# Recognition of an Arm DNA-binding domain by a helical minibinder

A helical glutamate stood out at this site, a negative charge among mostly uncharged neighbors that included two phenylalanines and a valine-bearing loop. It belonged to the target, an Arm DNA-binding domain-containing protein from an unclassified Chryseobacterium, which was paired with a 67-residue minibinder.

Target sequence: MEINKLNILFVISKSRINKVGLAPLFCRITYQDERKQFAIGLFINPSHWQNTKQKAHPPNEHNKFINSQLSLIKNEINQAFLFLQLQKTDFDTEKIYKQYKGETQNEDKDINGCIQLP

Starting binder sequence: SPARAAFKDERAYFALAGVLSHAREKGRDIRSRAMRREAKAFLRENGYDVSDRQLDLVADAVDREAQ

Modelled complex:
């Protein structure tokens, strides 16, 4: 019997490349055959996105920032997922997303200099 | 860096740096009036107002990285 696990994938939208030539990045979470996709407020040169590696390349200042933000977002979503598992109640991708937003909004109120996230 | 320090929100700095770096890769003059207009419009669409001083500082930073 296989247990469903959380899958986190970052995707770019080549159909939404803006006038300045950058593509928006989205986060897609999949859990129990449900998907939730949301904008993460990051933009990348589409020729710099390595979809298989889930990373921006080459490692210039902008791409290093993108990769750092993707790692942080992934960690925060996994933290939200773990929290919901420990509550032993049913949840879906929408609840994972809302938990993630709630945790990052609480961090926005932290006076110790934590990074603000949408 | 002086460019990053000119921004209250670090995300605005990196968004602008990305725009100017990409434009430079395409051979555009990243200090032109057209580039300033396009960059300001993009940043505004994403909730940020940037000044000409901020644009100049980031353009300097992008030029330094490319060297």
């Amino acid at each position: 019997m296989e247990i469903n696990k959380l899958n986190i994938l970052f995707v770019i939208s080549k159909s939404r490349i803006n006038k300045v030539g950058l593509a928006p990045l989205f986060c897609r979470i999949t859990y129990q055959d449900e998907r939730k996709q949301f904008a993460i407020g990051l933009f990348i040169n589409p020729s710099h996105w390595q979809n298989t590696k889930q990373k921006a390349h080459p490692p210039n200042e902008h791409n290093k920032f993108i990769n750092s933000q993707l790692s942080l977002i992934k960690n925060e979503i996994n933290q939200a997922f773990l929290f919901l598992q420990l509550q032993k109640t049913d949840f879906d991708t929408e609840k994972i997303y809302k938990q993630y937003k709630g945790e990052t909004q609480n961090e926005d109120k932290d006076i110790n200099g934590c990074i603000q996230l949408p | 860096s002086p460019a990053r320090a000119a921004f209250k929100d670090e995300r605005a700095y990196f968004a602008l740096a990305g725009v100017l770096s990409h434009a430079r890769e395409k051979g555009r003059d990243i200090r032109s009036r057209a580039m300033r207009r396009e960059a300001k419009a993009f940043l505004r669409e994403n909730g940020y107002d940037v000044s000409d001083r901020q644009l100049d500082l980031v353009a300097d930073a992008v030029d330094r990285e490319a060297q």

However reasonable they seem, the structures and binding effects described here were all computed, and none was measured.

In the starting model, that glutamate, target E61, met binder residues R4, Y13, F14 and E65. The binder's second helix supplied most of the interface, while its third lay against target F43 and the loop around V20. Each variant was made from the template, meaning the best design up to that point, and compared with it. All substitutions were in the binder.

## The second and third helices at the target's phenylalanines

The first variant combined E10S and R11N in the second helix, and was expected to hurt binding severely. Binder E10 had rested against target F65, and R11 had hydrogen-bonded to the target backbone at I40 and G41. The variant could not be placed reliably on the target. The shorter side chains may have fallen short of those partners, though their separate effects were unknown.

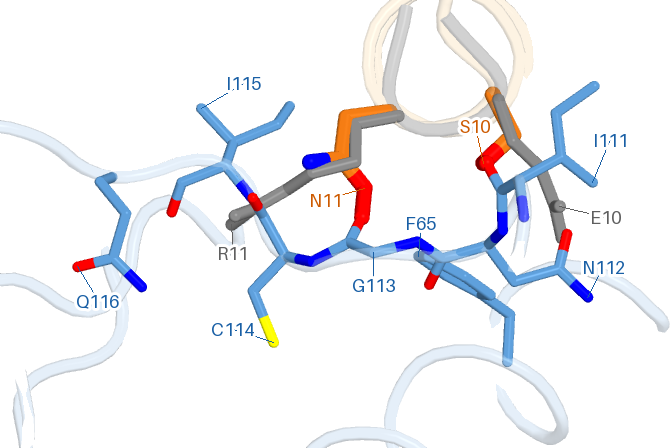
Binder substitutions E10S and R11N are shown with target F65 and I111 through Q116, with old side chains in gray, new ones in orange and target residues in blue. Here and below, any dashes link polar atoms that lie close in one sampled model; a bond that most other predictions lack is treated as absent in the text.

Together, F14Y in the second helix and N46M in the third were expected to help. Binder F14 had touched target E61, H62 and F65, and the tyrosine kept E61 and F65. Methionine lay against target F43, as asparagine had, and its flexible, nonpolar side chain plausibly suited the ring better, although either substitution could have supplied the gain. Binder R11 lost its hydrogen bond to target G41, but the variant became the template.

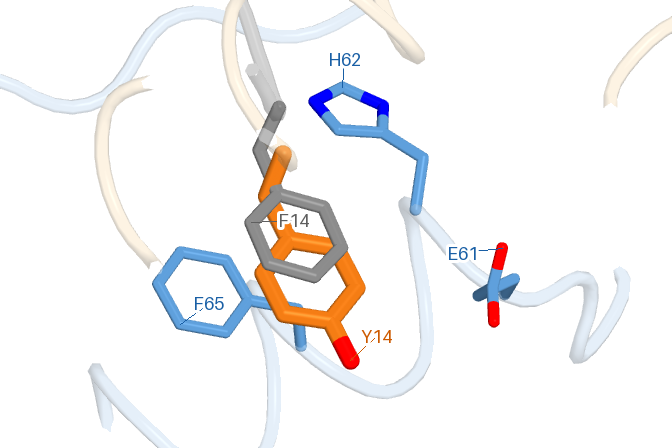
Binder substitution F14Y is shown beside target E61, H62 and F65.

Reverting the methionine with M46N, alongside Y48F in the following loop, was expected to hurt. The restored asparagine still touched target F43, and neither ring at binder position 48 made lasting contact with the target. The result fitted a preference for a nonpolar partner at target F43, but the lost tyrosine hydroxyl might also have mattered within the binder. The template kept M46 and Y48.

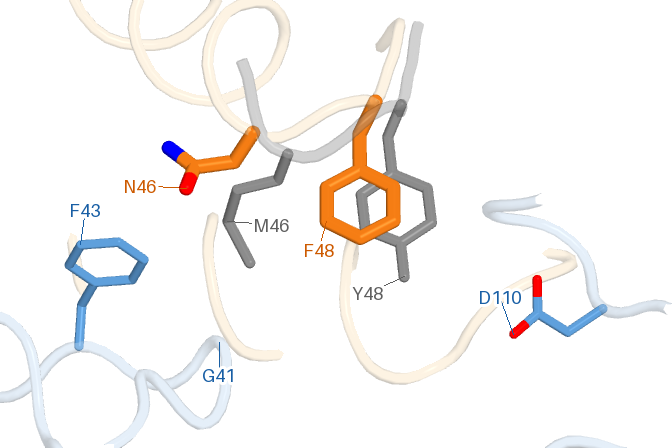
Binder substitutions M46N and Y48F appear with target G41, F43 and D110.

## The binder's glutamates and the target's asparagines

Two charge reversals, E25R in the second helix and E65R in the fourth, were expected to hurt greatly. In the template, E25 hydrogen-bonded to target N45, while E65 lay against target N60 and hydrogen-bonded to the backbone of E61. No dependable arrangement emerged for the variant. Arginine's side chain donates hydrogen bonds where glutamate's accepts them, so it probably could not take over these roles.

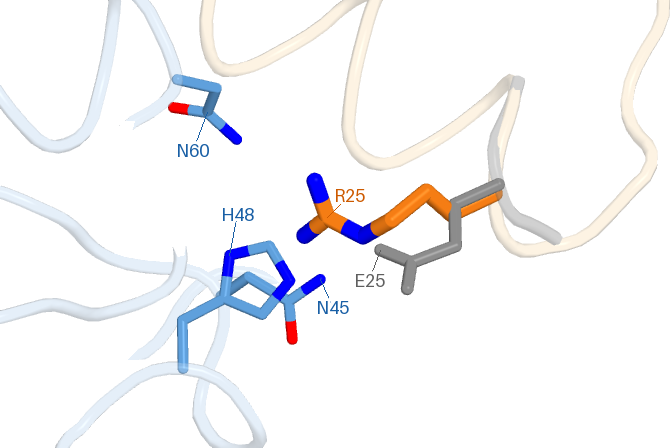
Binder substitution E25R is shown with target N45, H48 and N60, with the variant laid onto the template's pose.

On its own, E65S was expected to hurt. Serine made no persistent contact with the target, giving up both N60 and the backbone of E61. Removing a negative charge near target E61 might have seemed attractive, but the glutamate's reach and hydrogen bond apparently outweighed any repulsion.

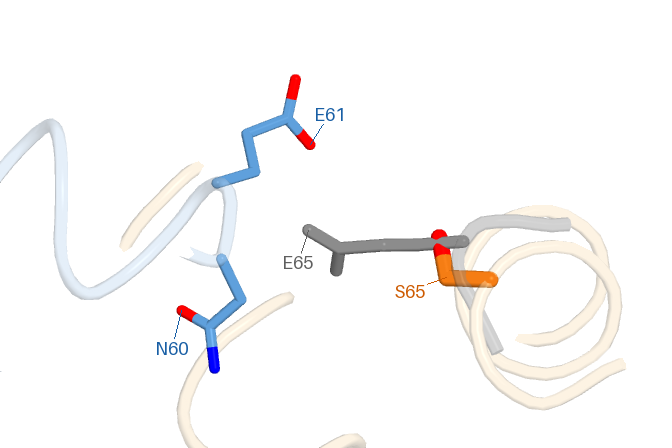
Binder substitution E65S appears beside target N60 and E61.

## The third helix at the valine loop

The single substitution F42R, in the third helix, was expected to hurt badly. The binder's phenylalanine had nestled against target N18, V20 and F43, bridging a loop and a strand. With arginine there, the binder's position became uncertain. A charged group was probably a poor replacement for a ring that covered largely nonpolar surface.

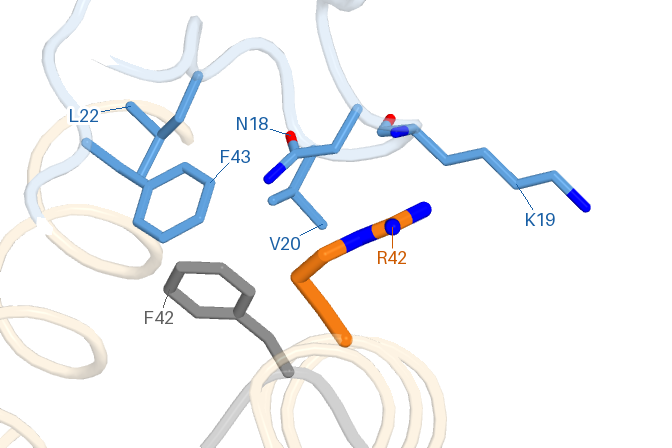
Binder substitution F42R is shown among target N18, K19, V20, L22 and F43.

## The fourth helix and the target backbone

With E65F, the change was expected to hurt substantially. The new ring still leaned on target N60, and binder F42 gained a contact with target L22, but the hydrogen bond to the backbone of target E61 was gone. Bulk at this position evidently did not make up for the loss of a polar partner for that backbone.

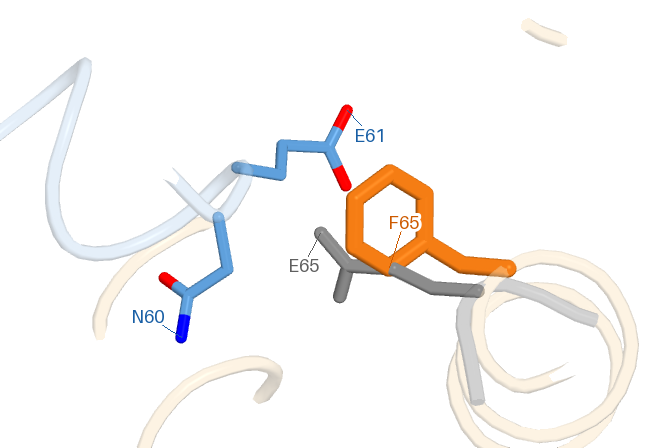
Binder substitution E65F is drawn with target N60 and E61.

Pairing E10A in the second helix with E65H was also expected to hurt severely. The model gave no trustworthy placement, so new contacts could not be assigned. Alanine removed most of the side chain that had met target F65, and histidine may have been unable to reproduce the glutamate's bond to the target backbone. Either could have been responsible.

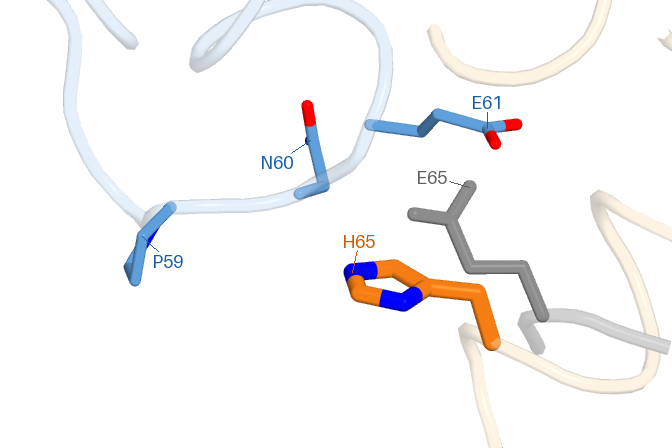
Binder substitution E65H appears with target P59, N60 and E61.

An amide at the same position, E65N, was expected to hurt. Asparagine only grazed target E61, losing the backbone hydrogen bond and the contact with N60, while binder R11 picked up a contact with target F65. Asparagine can accept hydrogen bonds, but it is shorter than glutamate and uncharged, which suggested that polarity alone was insufficient. The template retained E65.

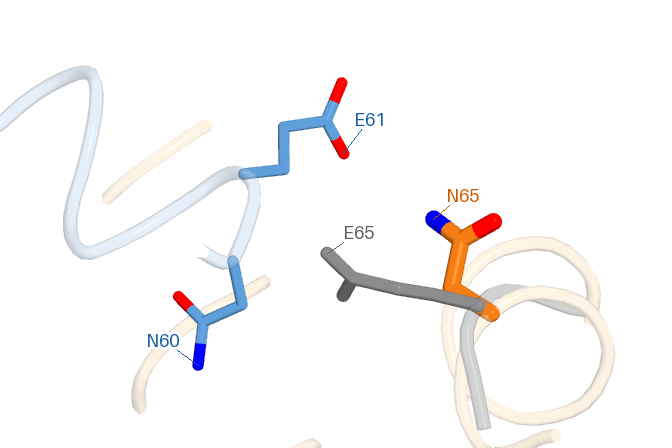
Binder substitution E65N is shown next to target N60 and E61.

## The shared face of the second and third helices

The variant carrying Y14F in the second helix and E38V in the third was expected to hurt markedly. Phenylalanine met target E61 and F65 just as tyrosine had. Binder E38 had only brushed target K19 and V20, whereas valine settled against V20. These contacts did not explain the decline. Possible causes included the missing hydroxyl, the loss of a negative charge near target K19, and valine's weaker tendency to form helices.

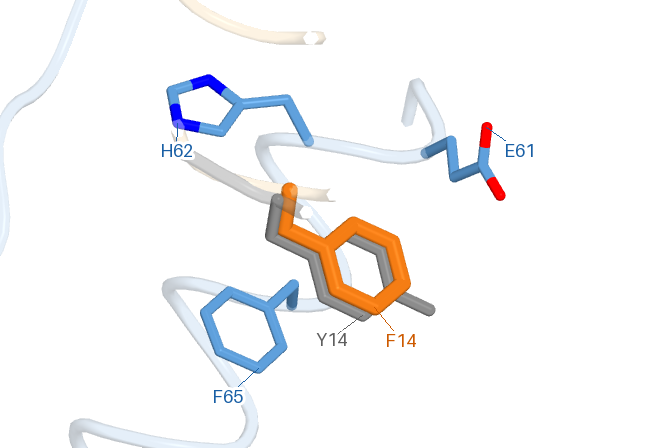
Binder substitution Y14F appears with target E61, H62 and F65.

A15L and K26E, both in the second helix, were expected to help. Binder A15 had made no sustained contact, but leucine reached target F43, joining binder F42 and M46 around that ring. Position 26 stayed clear of the target as either lysine or glutamate. Added nonpolar packing was the more visible explanation, although the charge reversal could have contributed. Both substitutions entered the template.

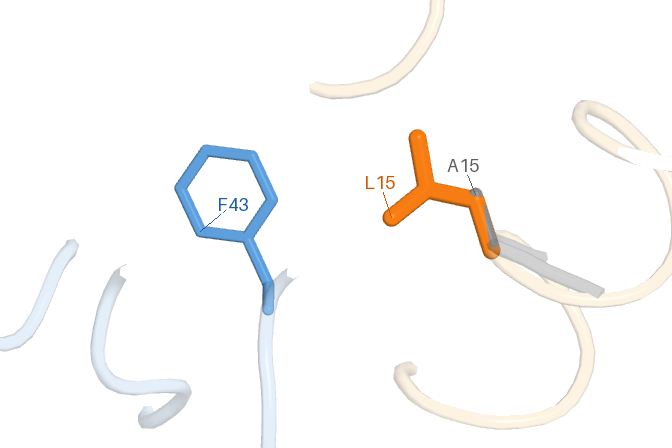
Binder substitution A15L is shown with target F43.

Isoleucines in the second and third helices, V19I and F42I, were expected to hurt greatly. Binder V19 had touched target V20, and F42 had spanned target V20 and F43. The variant found no well-defined position. Because both substitutions preserved nonpolar character, the result suggested that shape mattered here too, whether through crowding at position 19 or loss of the flat ring at 42.

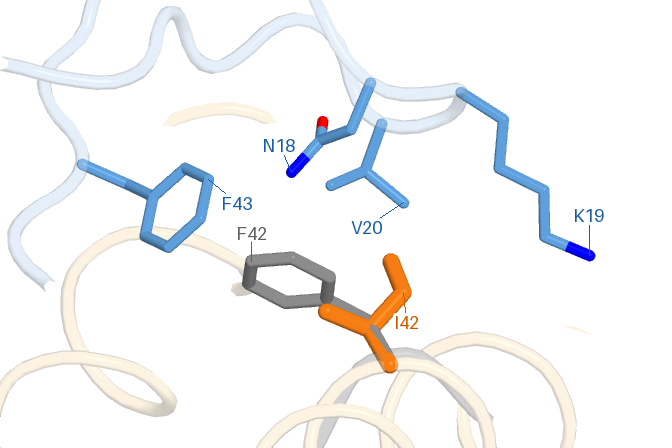
Binder substitution F42I is drawn among target N18, K19, V20 and F43.

Combining H22D in the second helix with F42L was expected to hurt severely. Binder H22 had fitted against target G21, L22 and N45, hydrogen-bonding to the G21 backbone and to N45. The new complex could not be modelled with confidence. Aspartate probably could not match histidine's mix of packing and hydrogen bonding, and leucine may have covered target V20 and F43 less fully than the ring had.

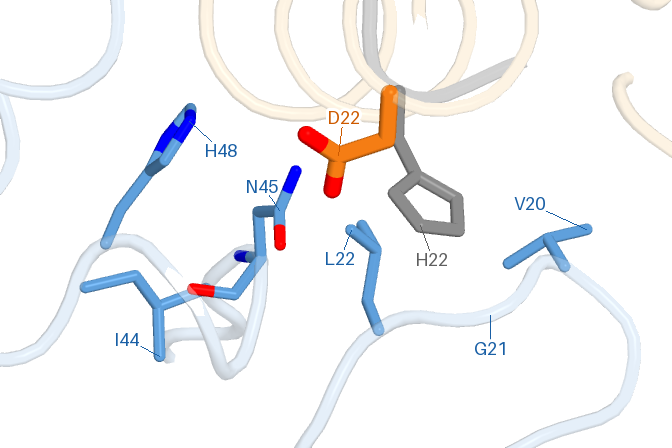
Binder substitution H22D is shown on the template's pose with target V20, G21, L22, I44, N45 and H48.

Exchanging two rings for glutamates, Y14E and F42E, was expected to hurt heavily. Binder Y14 had lain against target E61 and F65, and F42 against target V20 and F43, but the variant had no reliable binding geometry. In the old arrangement, one carboxylate would have faced a like charge and the other a nonpolar patch, both likely to be costly. The template stayed as it was.

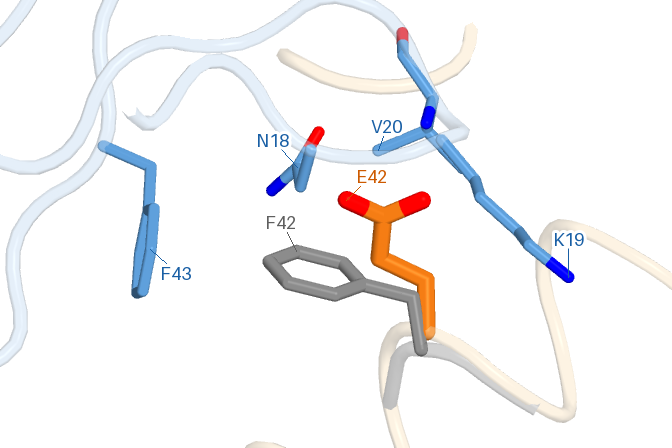
Binder substitution F42E is overlaid on the template's pose beside target N18, K19, V20 and F43.

## Around the target's helical glutamate

A17L, alone in the second helix, was expected to help greatly. Alanine had made no regular contact with the target, whereas leucine reached E61 and H62. Even polar residues offer packing surface, here the methylene groups of a glutamate and the ring of a histidine. Leucine probably filled the space beside them while remaining well suited to a helix. This variant became the template.

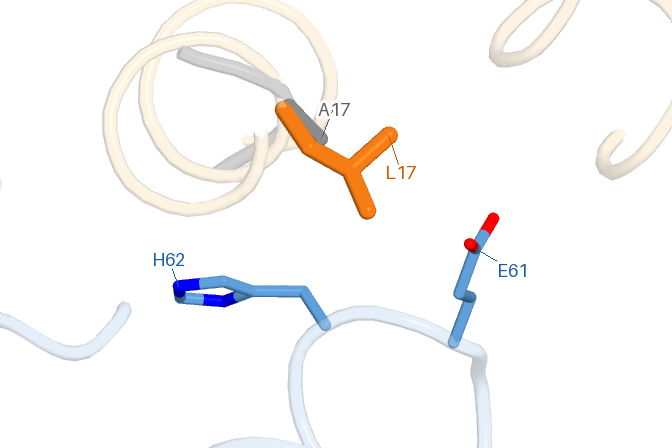
Binder substitution A17L appears beside target E61 and H62.

At the same position, L17H was expected to hurt. Histidine still touched target E61 and H62. Elsewhere, binder E10 gained contact with target F65 and binder F42 with target N18, while R11 lost the bond to the target's G41 backbone that had reappeared in the template. Reaching the same neighbors was apparently not enough, and leucine's nonpolar shape or helical preference may have made the difference. The template kept L17.

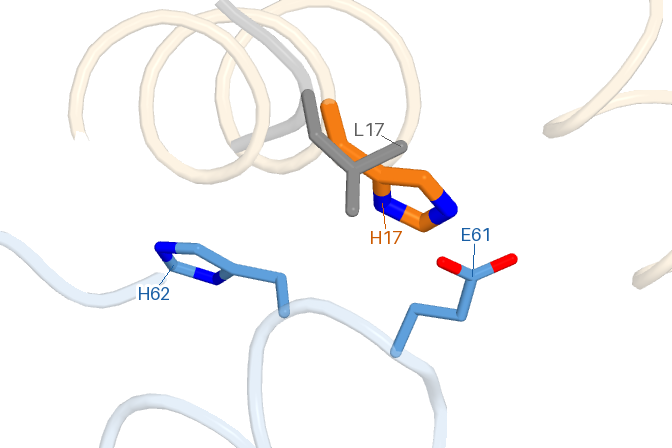
Binder substitution L17H is drawn with target E61 and H62.

Lysines in the second and fourth helices, R11K and E65K, were expected to hurt badly. Binder R11 had hydrogen-bonded to the backbone of target G41, but K11 merely skimmed target Q69. Binder K65 lay against target E61 and formed a salt bridge with it, in place of the N60 contact and the backbone hydrogen bond. The new charge pair seemingly could not repay the lost backbone bonds, though the cost of each substitution was not separated.

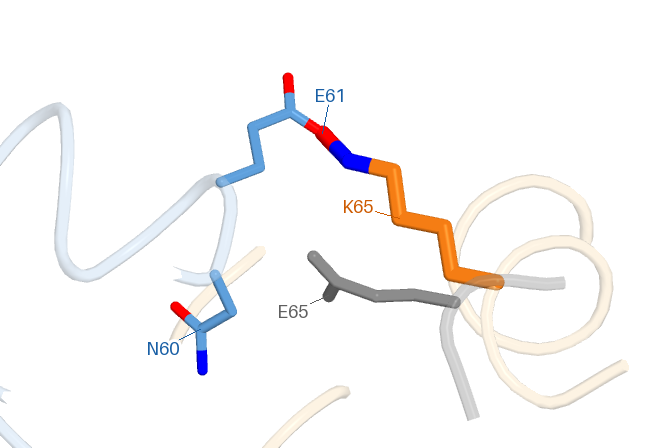
Binder substitution E65K is shown beside target N60 and E61.

## The assembled interface

The best design overall was the template established by A17L, which carried F14Y, A15L, A17L, K26E and N46M. Together these substitutions were expected to help binding greatly relative to the start, and the interface was modelled with confidence.

Final binder sequence: SPARAAFKDERAYYLLLGVLSHAREEGRDIRSRAMRREAKAFLREMGYDVSDRQLDLVADAVDREAQ

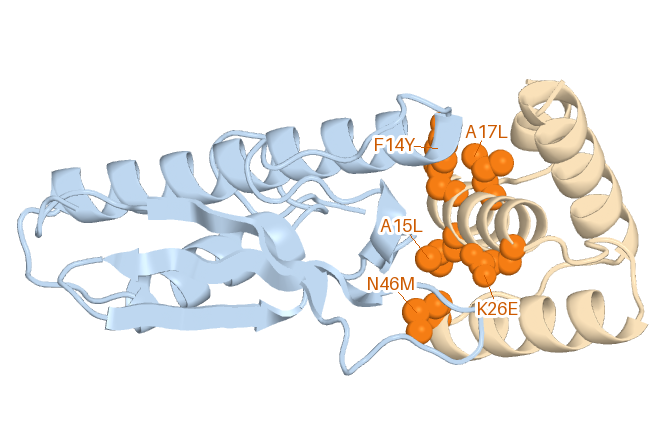
The whole final complex is shown with the target in pale blue, the binder in pale orange and the side chains that differ from the start as orange spheres.

The predictions favored a binder that covered two patches with well-fitted nonpolar or aromatic side chains. On the target helix bearing E61, H62 and F65, these were binder L17, the only gain traced to a single substitution, and Y14, with Y13 adding a hydrogen bond to target E61. Around target F43 and V20, they were binder F42, supported by L15, V19 and M46. The evidence for Y14, L15 and M46 came only from paired substitutions.

Around those patches, the favored design kept specific polar partners: binder R11 for the backbone of target G41, H22 for target G21 and N45, E25 for target N45 and H48, and E65 for target N60 and the backbone of E61. Of these, only E65 was varied alone, and serine, asparagine and phenylalanine all fell short of it.

The predictions argued against putting a charge in place of binder F42, a histidine in place of L17, or a shorter or aromatic side chain in place of E65. Every variant that gave up binder F42 or E65 was expected to hurt binding, even when the replacement looked conservative or offered a new salt bridge.